# Reading an antibody interface on a helix-turn-helix protein

The target is a helix-turn-helix domain protein, and the binder is an antibody Fv made of VH and VL chains.

Target sequence: MKYNEILRKERKKRNIKVKDLAEVLNVKEDTYYKYEQGKNEPDLDTMIKLADYYNVSMDYISGRYEDKRNKDT

Starting design: VH: QVQLVQSGAEVKKPGSSVKVSCKASGYIFNLRGINWVRQAPGQGLEWMGRVYSEVGYTDYAEKFKKRVTITADKSTSTAYMELSSLRSEDTAVYYCARYNPRLLTIAYWGQGTLVTVSS VL: EIVLTQSPDFQSVTPKEKVTITCSANSALNIVYWYQQKPDQSPKLWVHGKKPYESGVPSRFSGSGSGTDFTLTINSLEAEDAATYYCHHDYKSQATFGGGTKVEIK

Folding the sequences together gives this model.
Amino acid sequence: MKYNEILRKERKKRNIKVKDLAEVLNVKEDTYYKYEQGKNEPDLDTMIKLADYYNVSMDYISGRYEDKRNKDT
Amino acid sequence: QVQLVQSGAEVKKPGSSVKVSCKASGYIFNLRGINWVRQAPGQGLEWMGRVYSEVGYTDYAEKFKKRVTITADKSTSTAYMELSSLRSEDTAVYYCARYNPRLLTIAYWGQGTLVTVSS
Amino acid sequence: EIVLTQSPDFQSVTPKEKVTITCSANSALNIVYWYQQKPDQSPKLWVHGKKPYESGVPSRFSGSGSGTDFTLTINSLEAEDAATYYCHHDYKSQATFGGGTKVEIK
């Protein structure tokens, strides 16, 4: 599963509006939609924030592994 | 319930280095986004940089990037900030600070560490 | 780099009157954050964008603005609100603060 599909899945699972997410990420809504479409890649800072926001690992959210989140430690 | 406890005050000579520690405790999943912010006496807040301990990635403010090194030790839940080539204008309170991951901004601050640089 | 410029540097305000603090960015932002700091204390997150960050922050505090101009408002100043207020952003791998605005009771 590629990063863009993971971003869309995690957002929709939590019923989060793009408007609200784009606001806290300091990006335009159109820019965020392009992340979920795979047309633009988020920079590393934005990906780290998304991983933190969803409480998942960087390996998961980047599409490297299928581990959906860090285990609680 | 997140607590950040910093090491004690230090007095340093110009040209030396200081390393301040920041131990995280309470309900914290990791040390992601431990920021360092300083405040000179009577002055404002100045962001120095941060470390993302999960990936070992750092961001530095341009002003400090040649003199500051920010690290984290996951096994002890401790972040470190080391500032080299100290000058008198580096006299300040140094804070560590962590994001609230739901707010995506700094929400948890250490108590601060006074570093005094004098000859 | 994104620079936040606060105005004024200092205000002395009669209790119960309105306080307005401005924060101007040199490029567009969607959101800024406001921190309160009292003497000899660590800063505290106070306003998250437009609203108090939690119920412990009085409802008399609010934020407004978008683009390059942002405002923190205290609708009716109380004595306990005397502090220094900082605006803050976190964007493009930088997380800078405004210069601060000290608010005192007249």
């Amino acid at each position: 599963m590629k990063y863009n599909e993971i971003l869309r899945k995690e957002r929709k699972k939590r019923n989060i509006k793009v408007k609200d997410l784009a606001e806290v990420l300091n990006v335009k809504e159109d820019t965020y939609y392009k992340y979920e479409q795979g047309k633009n890649e988020p920079d590393l800072d934005t990906m780290i924030k998304l991983a933190d926001y969803y409480n998942v690992s960087m390996d998961y959210i980047s599409g490297r592994y299928e581990d959906k989140r860090n285990k609680d430690t | 319930q997140v607590q950040l406890v910093q090491s004690g005050a230090e007095v340093k000579k110009p040209g030396s280095s200081v390393k301040v520690s920041c131990k995280a405790s309470g309900y914290i999943f990791n040390l992601r986004g431990i920021n360092w912010v300083r405040q000179a006496p009577g002055q404002g807040l100045e962001w120095m940089g941060r470390v993302y301990s999960e990936v070992g990635y750092t961001d530095y403010a341009e002003k400090f990037k040649k003199r500051v090194t920010i690290t984290a030790d996951k096994s002890t839940s401790t972040a470190y900030m080391e500032l080299s080539s100290l000058r008198s204008e580096d006299t300040a309170v140094y804070y560590c600070a962590r994001y609230n991951p739901r707010l995506l901004t700094i929400a948890y601050w250490g108590q601060g560490t006074l570093v005094t640089v004098s000859s | 780099e994104i620079v936040l410029t606060q105005s004024p540097d200092f205000q002395s305000v009669t209790p119960k009157e309105k306080v307005t603090i401005t924060c101007s960015a040199n490029s567009a932002l969607n959101i800024v954050y406001w921190y309160q700091q009292k003497p000899d204390q660590s800063p505290k997150l106070w306003v998250h964008g437009k609203k108090p960050y939690e119920s412990g922050v009085p409802s008399r505090f609010s934020g407004s603005g978008s683009g390059t101009d942002f405002t923190l408002t205290i609708n009716s100043l109380e004595a306990e609100d005397a502090a220094t207020y900082y605006c803050h952003h976190d964007y493009k791998s930088q997380a800078t603060f405004g210069g601060g605005t000290k608010v005192e009771i007249k």

The site includes the target's helical residues Ala22 to Leu25, Leu44, Asp45, Ile48, Lys49, Asp52, Tyr53, Met58 and Asp59, along with loop residues Ile16, Asn26, Val27, Asn55 and Ser57. Binder residues carry a VH or VL label and are numbered sequentially along each chain, while unlabelled residues belong to the target.

All structures and binding effects described here are computed, not measured. Each mutant is compared with the baseline, the best design up to that point.

## Mutant 1

Q: What does VH Pro101Gly do in CDR-H3?

A: It is predicted to boost binding and becomes the baseline. Proline rests against Asp52, whereas glycine only grazes Asp52 and Tyr53. VL His89 gains contact with Asn26, while backbone hydrogen bonds from VL Ile31 to Asn26 and VL Asp90 to Lys49 disappear. A smaller, more flexible residue may let the loop settle more comfortably.

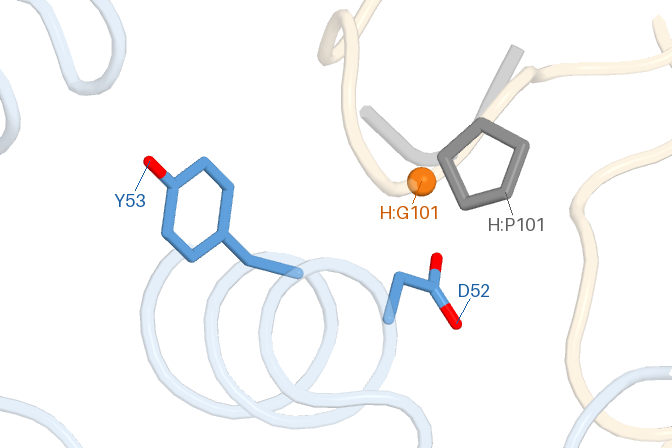
VH Pro101Gly near Asp52 and Tyr53, with the old side chain in gray, the new in orange and target residues in blue. In every panel, a dashed line is a polar contact in that particular model; only those that persist from model to model count as bonds in the text.

## Mutant 2

Q: How does VH Gly26Leu fare in CDR-H1?

A: Predicted affinity is essentially unchanged, so the baseline stays. Neither residue keeps contact with the target, and the added hydrocarbon apparently finds nothing there to cover.

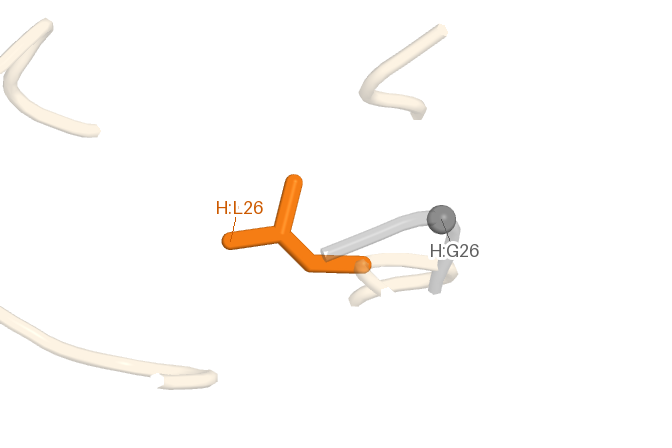
VH Gly26Leu, with no target residue close enough to draw.

## Mutant 3

Q: What follows from VH Ile28Thr, also in CDR-H1?

A: Predicted affinity increases, and the change is carried forward. Neither side chain touches the target consistently, so contacts do not explain the gain. Polar threonine might suit an exposed position better, but that is conjecture.

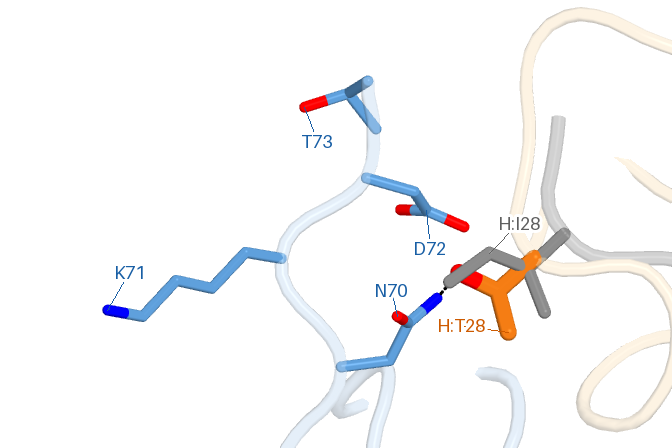
VH Ile28Thr with the target's Asn70, Lys71, Asp72 and Thr73.

## Mutant 4

Q: What is the effect of VL Leu29Phe in CDR-L1?

A: Predicted binding holds steady, and the change is not kept. Leucine just brushes Asn26, while phenylalanine lies against it. Extra nonpolar contact with this polar loop residue seems to bring little.

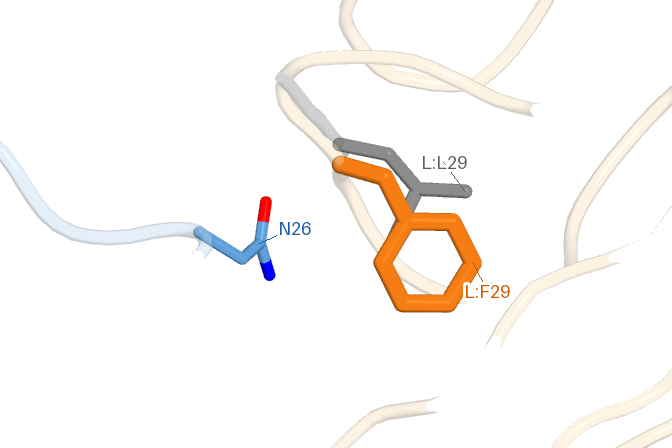
VL Leu29Phe beside the target's Asn26.

## Mutant 5

Q: How does VL Tyr91Leu in CDR-L3 compare with the baseline?

A: It leaves predicted affinity about the same and is set aside. Both side chains lean on Asn26, suggesting that the ring is dispensable. VL Asp90 regains its backbone hydrogen bond to Lys49 but nears the similarly charged Asp45, and VH Arg50 is no longer close to positive Lys49.

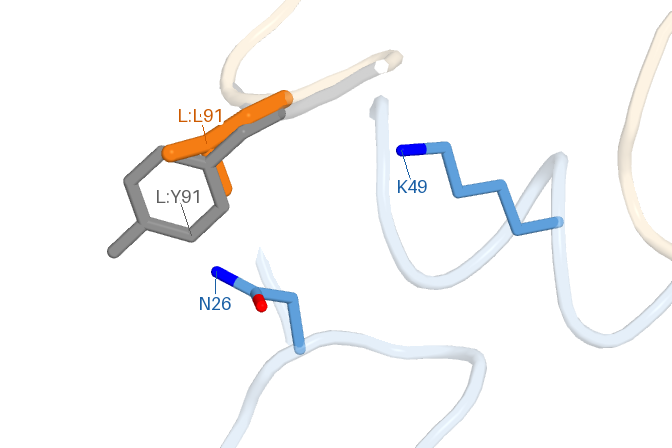
VL Tyr91Leu with the target's Asn26 and Lys49.

## Mutant 6

Q: What happens with VH Leu31Val in CDR-H1?

A: The change is predicted to diminish binding, so leucine stays. Leucine packs against Val56, but valine makes no lasting target contact. Being one carbon shorter, it probably cannot reach this hydrophobic partner.

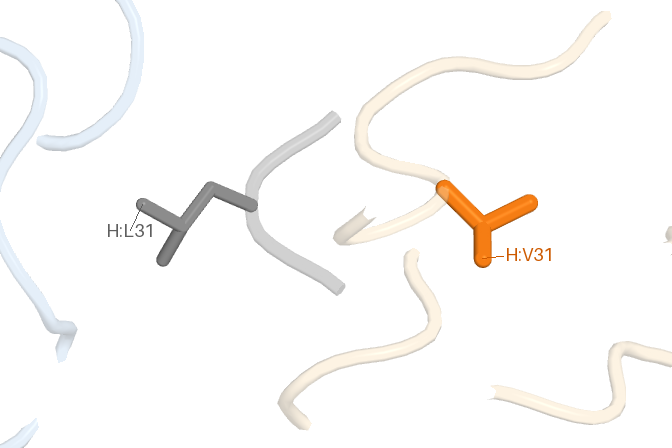
VH Leu31Val, with the old binder laid onto the new pose and no target residue close enough to draw.

## Mutant 7

Q: What comes of VH Arg102Glu in CDR-H3?

A: Predicted affinity hardly moves, and the baseline stands. Both residues merely skim Tyr53, while elsewhere VL Asp90 approaches Asp45. Tolerance of a charge reversal suggests that charge matters little at this position.

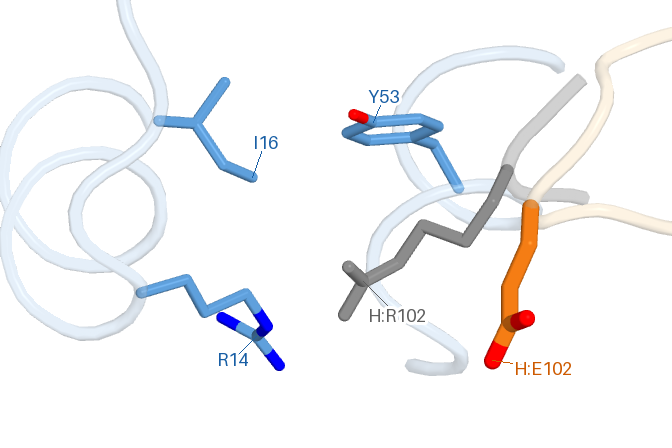
VH Arg102Glu with the target's Arg14, Ile16 and Tyr53.

## Mutant 8

Q: What does VH Tyr52Phe do in CDR-H2?

A: Predicted affinity decreases, and tyrosine is retained. Either ring sits against Ile48, so the contacts leave the loss unexplained. The side chains differ only by a hydroxyl, which may favor this position's surroundings or help shape the loop.

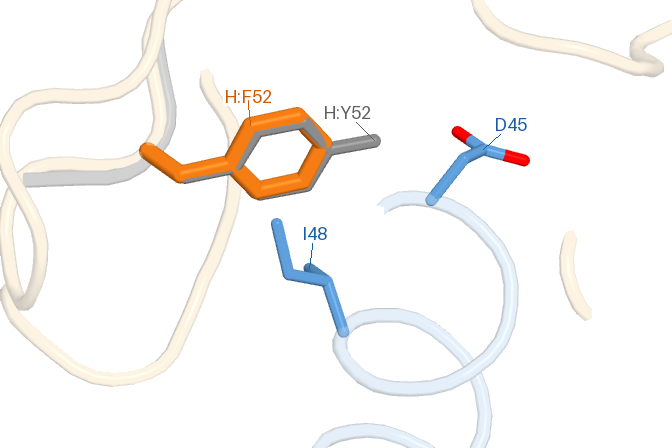
VH Tyr52Phe near the target's Asp45 and Ile48.

## Mutant 9

Q: How does VH Glu54Trp fare in CDR-H2?

A: It is predicted to diminish binding sharply and is dropped. Glutamate lies against Ser57 and Met58 and hydrogen-bonds to the Met58 backbone. Tryptophan cannot accept that bond and only brushes Met58. VH Leu104 also loses Leu25, and VL Asp90 nears Asp45. A backbone amide here probably needs an acceptor more than it needs a large ring nearby.

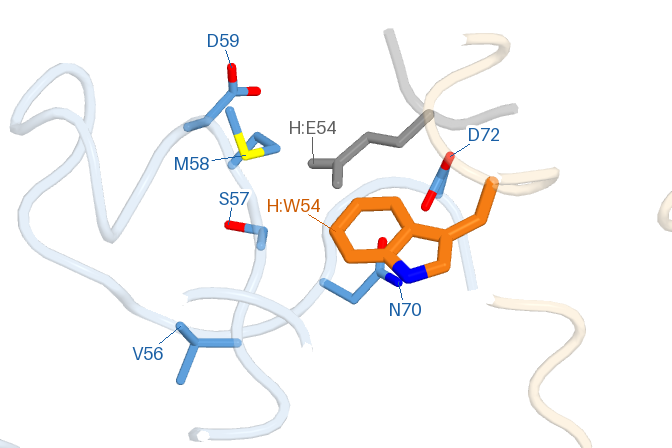
VH Glu54Trp with the target's Val56 to Asp59, Asn70 and Asp72.

## Mutant 10

Q: What is the result of VH Arg32Leu in CDR-H1?

A: Predicted affinity decreases steeply, leaving the baseline in place. Arginine forms a salt bridge with Asp52 and a hydrogen bond to Asn55, and leucine's side chain can supply neither. The mutant has no reliably modelled binding position, so its contacts cannot be described, but arginine looks like an anchor.

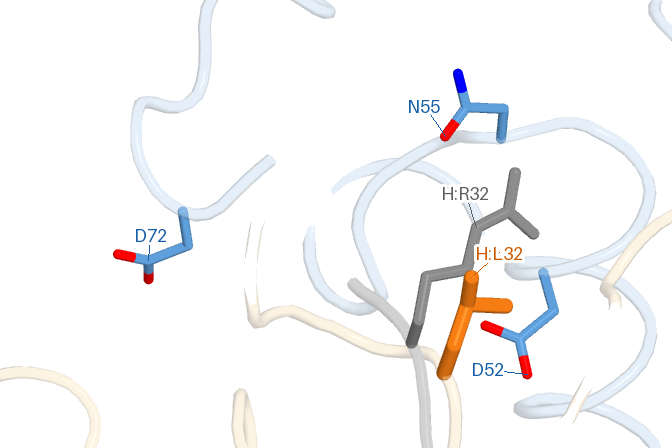
VH Arg32Leu with the target's Asp52, Asn55 and Asp72.

## Mutant 11

Q: What follows from VH Gly101Phe in CDR-H3?

A: A large decrease in affinity is predicted, so glycine remains. Phenylalanine presses on Asp52, which glycine only grazes. VH Leu31 gains Ala51, and VL Asp90 bonds through its backbone to Lys49 while nearing Asp45. However, VH Glu54 loses its packing and hydrogen bond with Met58, and VL Asn30 loses its bond to the Ala22 backbone. Since glycine also outperforms proline, bulk here probably disturbs the wider fit.

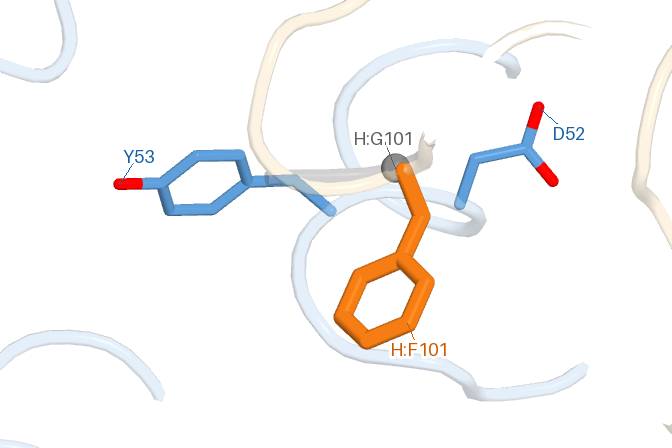
VH Gly101Phe beside the target's Asp52 and Tyr53.

## Mutant 12

Q: What is the effect of VH Tyr99Val in CDR-H3?

A: Valine is predicted to boost binding, making this the new baseline. Tyrosine has only a glancing contact with Asp52, and valine has no steady one. Hydrogen bonds form between the VL Asp90 backbone and Lys49, and between VL Tyr91 and the Asn26 backbone. Meanwhile VL Asp90 nears Asp45, VH Leu104 loses Leu25 and VL His89 loses Asn26. The benefit is probably indirect, with less bulk allowing neighboring loops to adjust.

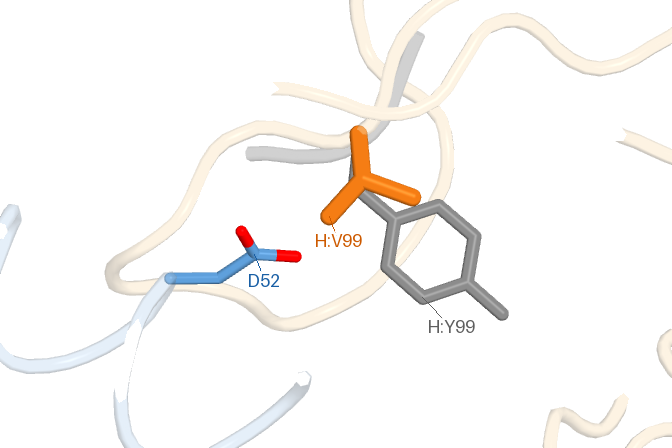
VH Tyr99Val near the target's Asp52.

## Mutant 13

Q: What happens with VH Arg32Asp in CDR-H1?

A: Predicted affinity decreases greatly, and arginine is kept. In this baseline arginine packs against Asp52, pairs with its charge and hydrogen-bonds to its backbone and to Asn55. Aspartate holds none of these contacts. VH Leu31 shifts from Ser57 to Met58, and VH Glu54 loses Ser57 and its bond to the Met58 backbone. Repulsion from Asp52 may contribute, but neutral leucine also fares badly, pointing to the loss of arginine itself.

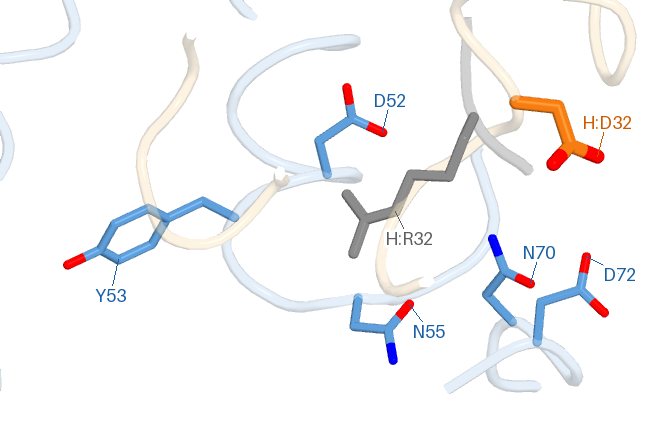
VH Arg32Asp with the target's Asp52, Tyr53, Asn55, Asn70 and Asp72.

## Mutant 14

Q: How does VH Leu104Ala in CDR-H3 compare?

A: Predicted binding is about level with the baseline, which stays. Leucine spans Val24, Lys49 and Tyr53, while alanine reaches only Val24. VH Arg32 gains packing against Asn55 but loses its bond to the Asp52 backbone. VL Ile31 leaves Val24, and VL Tyr91 loses its bond to the Asn26 backbone. These lost contacts appear to cost little overall.

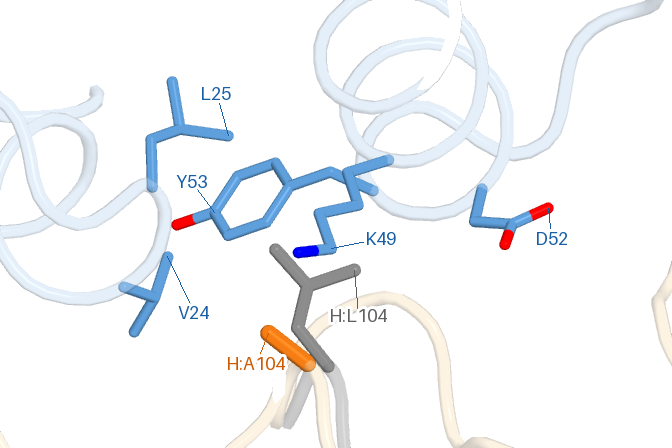
VH Leu104Ala with the target's Val24, Leu25, Lys49, Asp52 and Tyr53.

## Mutant 15

Q: What does VL Ser93Arg do in CDR-L3?

A: No real shift in affinity is predicted, and serine stays. Serine's backbone hydrogen-bonds to Asp45, whereas arginine rests against Asp45 without forming a salt bridge. VH Arg50 also ceases to lie near Lys49. Placing opposite charges close together seems insufficient by itself.

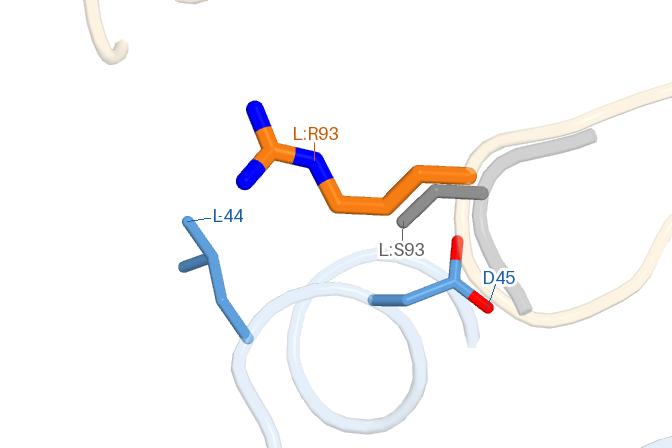
VL Ser93Arg beside the target's Leu44 and Asp45.

## The resulting design

The best design combines VH Pro101Gly, VH Ile28Thr and VH Tyr99Val. Its predicted affinity is far higher than that of the starting design, and its interface is modelled with confidence.

Final design: VH: QVQLVQSGAEVKKPGSSVKVSCKASGYTFNLRGINWVRQAPGQGLEWMGRVYSEVGYTDYAEKFKKRVTITADKSTSTAYMELSSLRSEDTAVYYCARVNGRLLTIAYWGQGTLVTVSS VL: EIVLTQSPDFQSVTPKEKVTITCSANSALNIVYWYQQKPDQSPKLWVHGKKPYESGVPSRFSGSGSGTDFTLTINSLEAEDAATYYCHHDYKSQATFGGGTKVEIK

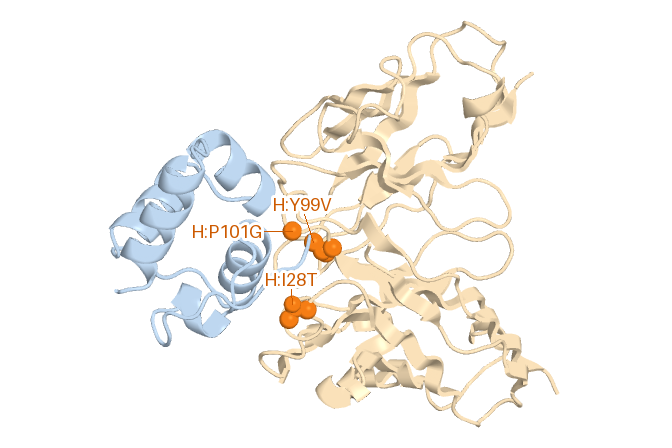
The whole final complex, with the target in pale blue, the binder in pale orange and side chains that differ from the start as orange spheres.

## What this target wants

The predictions favor a long, positive hydrogen-bond donor at VH Arg32, facing Asp52 and Asn55, and an acceptor at VH Glu54 for the Met58 backbone. They also favor leucine's reach at VH 31 and tyrosine's hydroxyl at VH 52, beside Ile48. Smaller residues do better at VH 99 and VH 101, as does threonine at VH 28, although none of these gains comes from a new direct contact.

The modelled interface also includes salt bridges from VH Arg50 to Asp45 and VL Asp90 to Lys49, VH Tyr57 against Leu44 and Ile48, and VL Asn30 bonding around Asn26. No mutant tests these residues. VH 26, 102 and 104 and VL 29, 91 and 93 tolerate the changes tried.

The predictions argue against replacing VH Arg32, shortening VH Leu31, removing the hydroxyl of VH Tyr52, or putting a bulky ring at VH 54 or VH 101.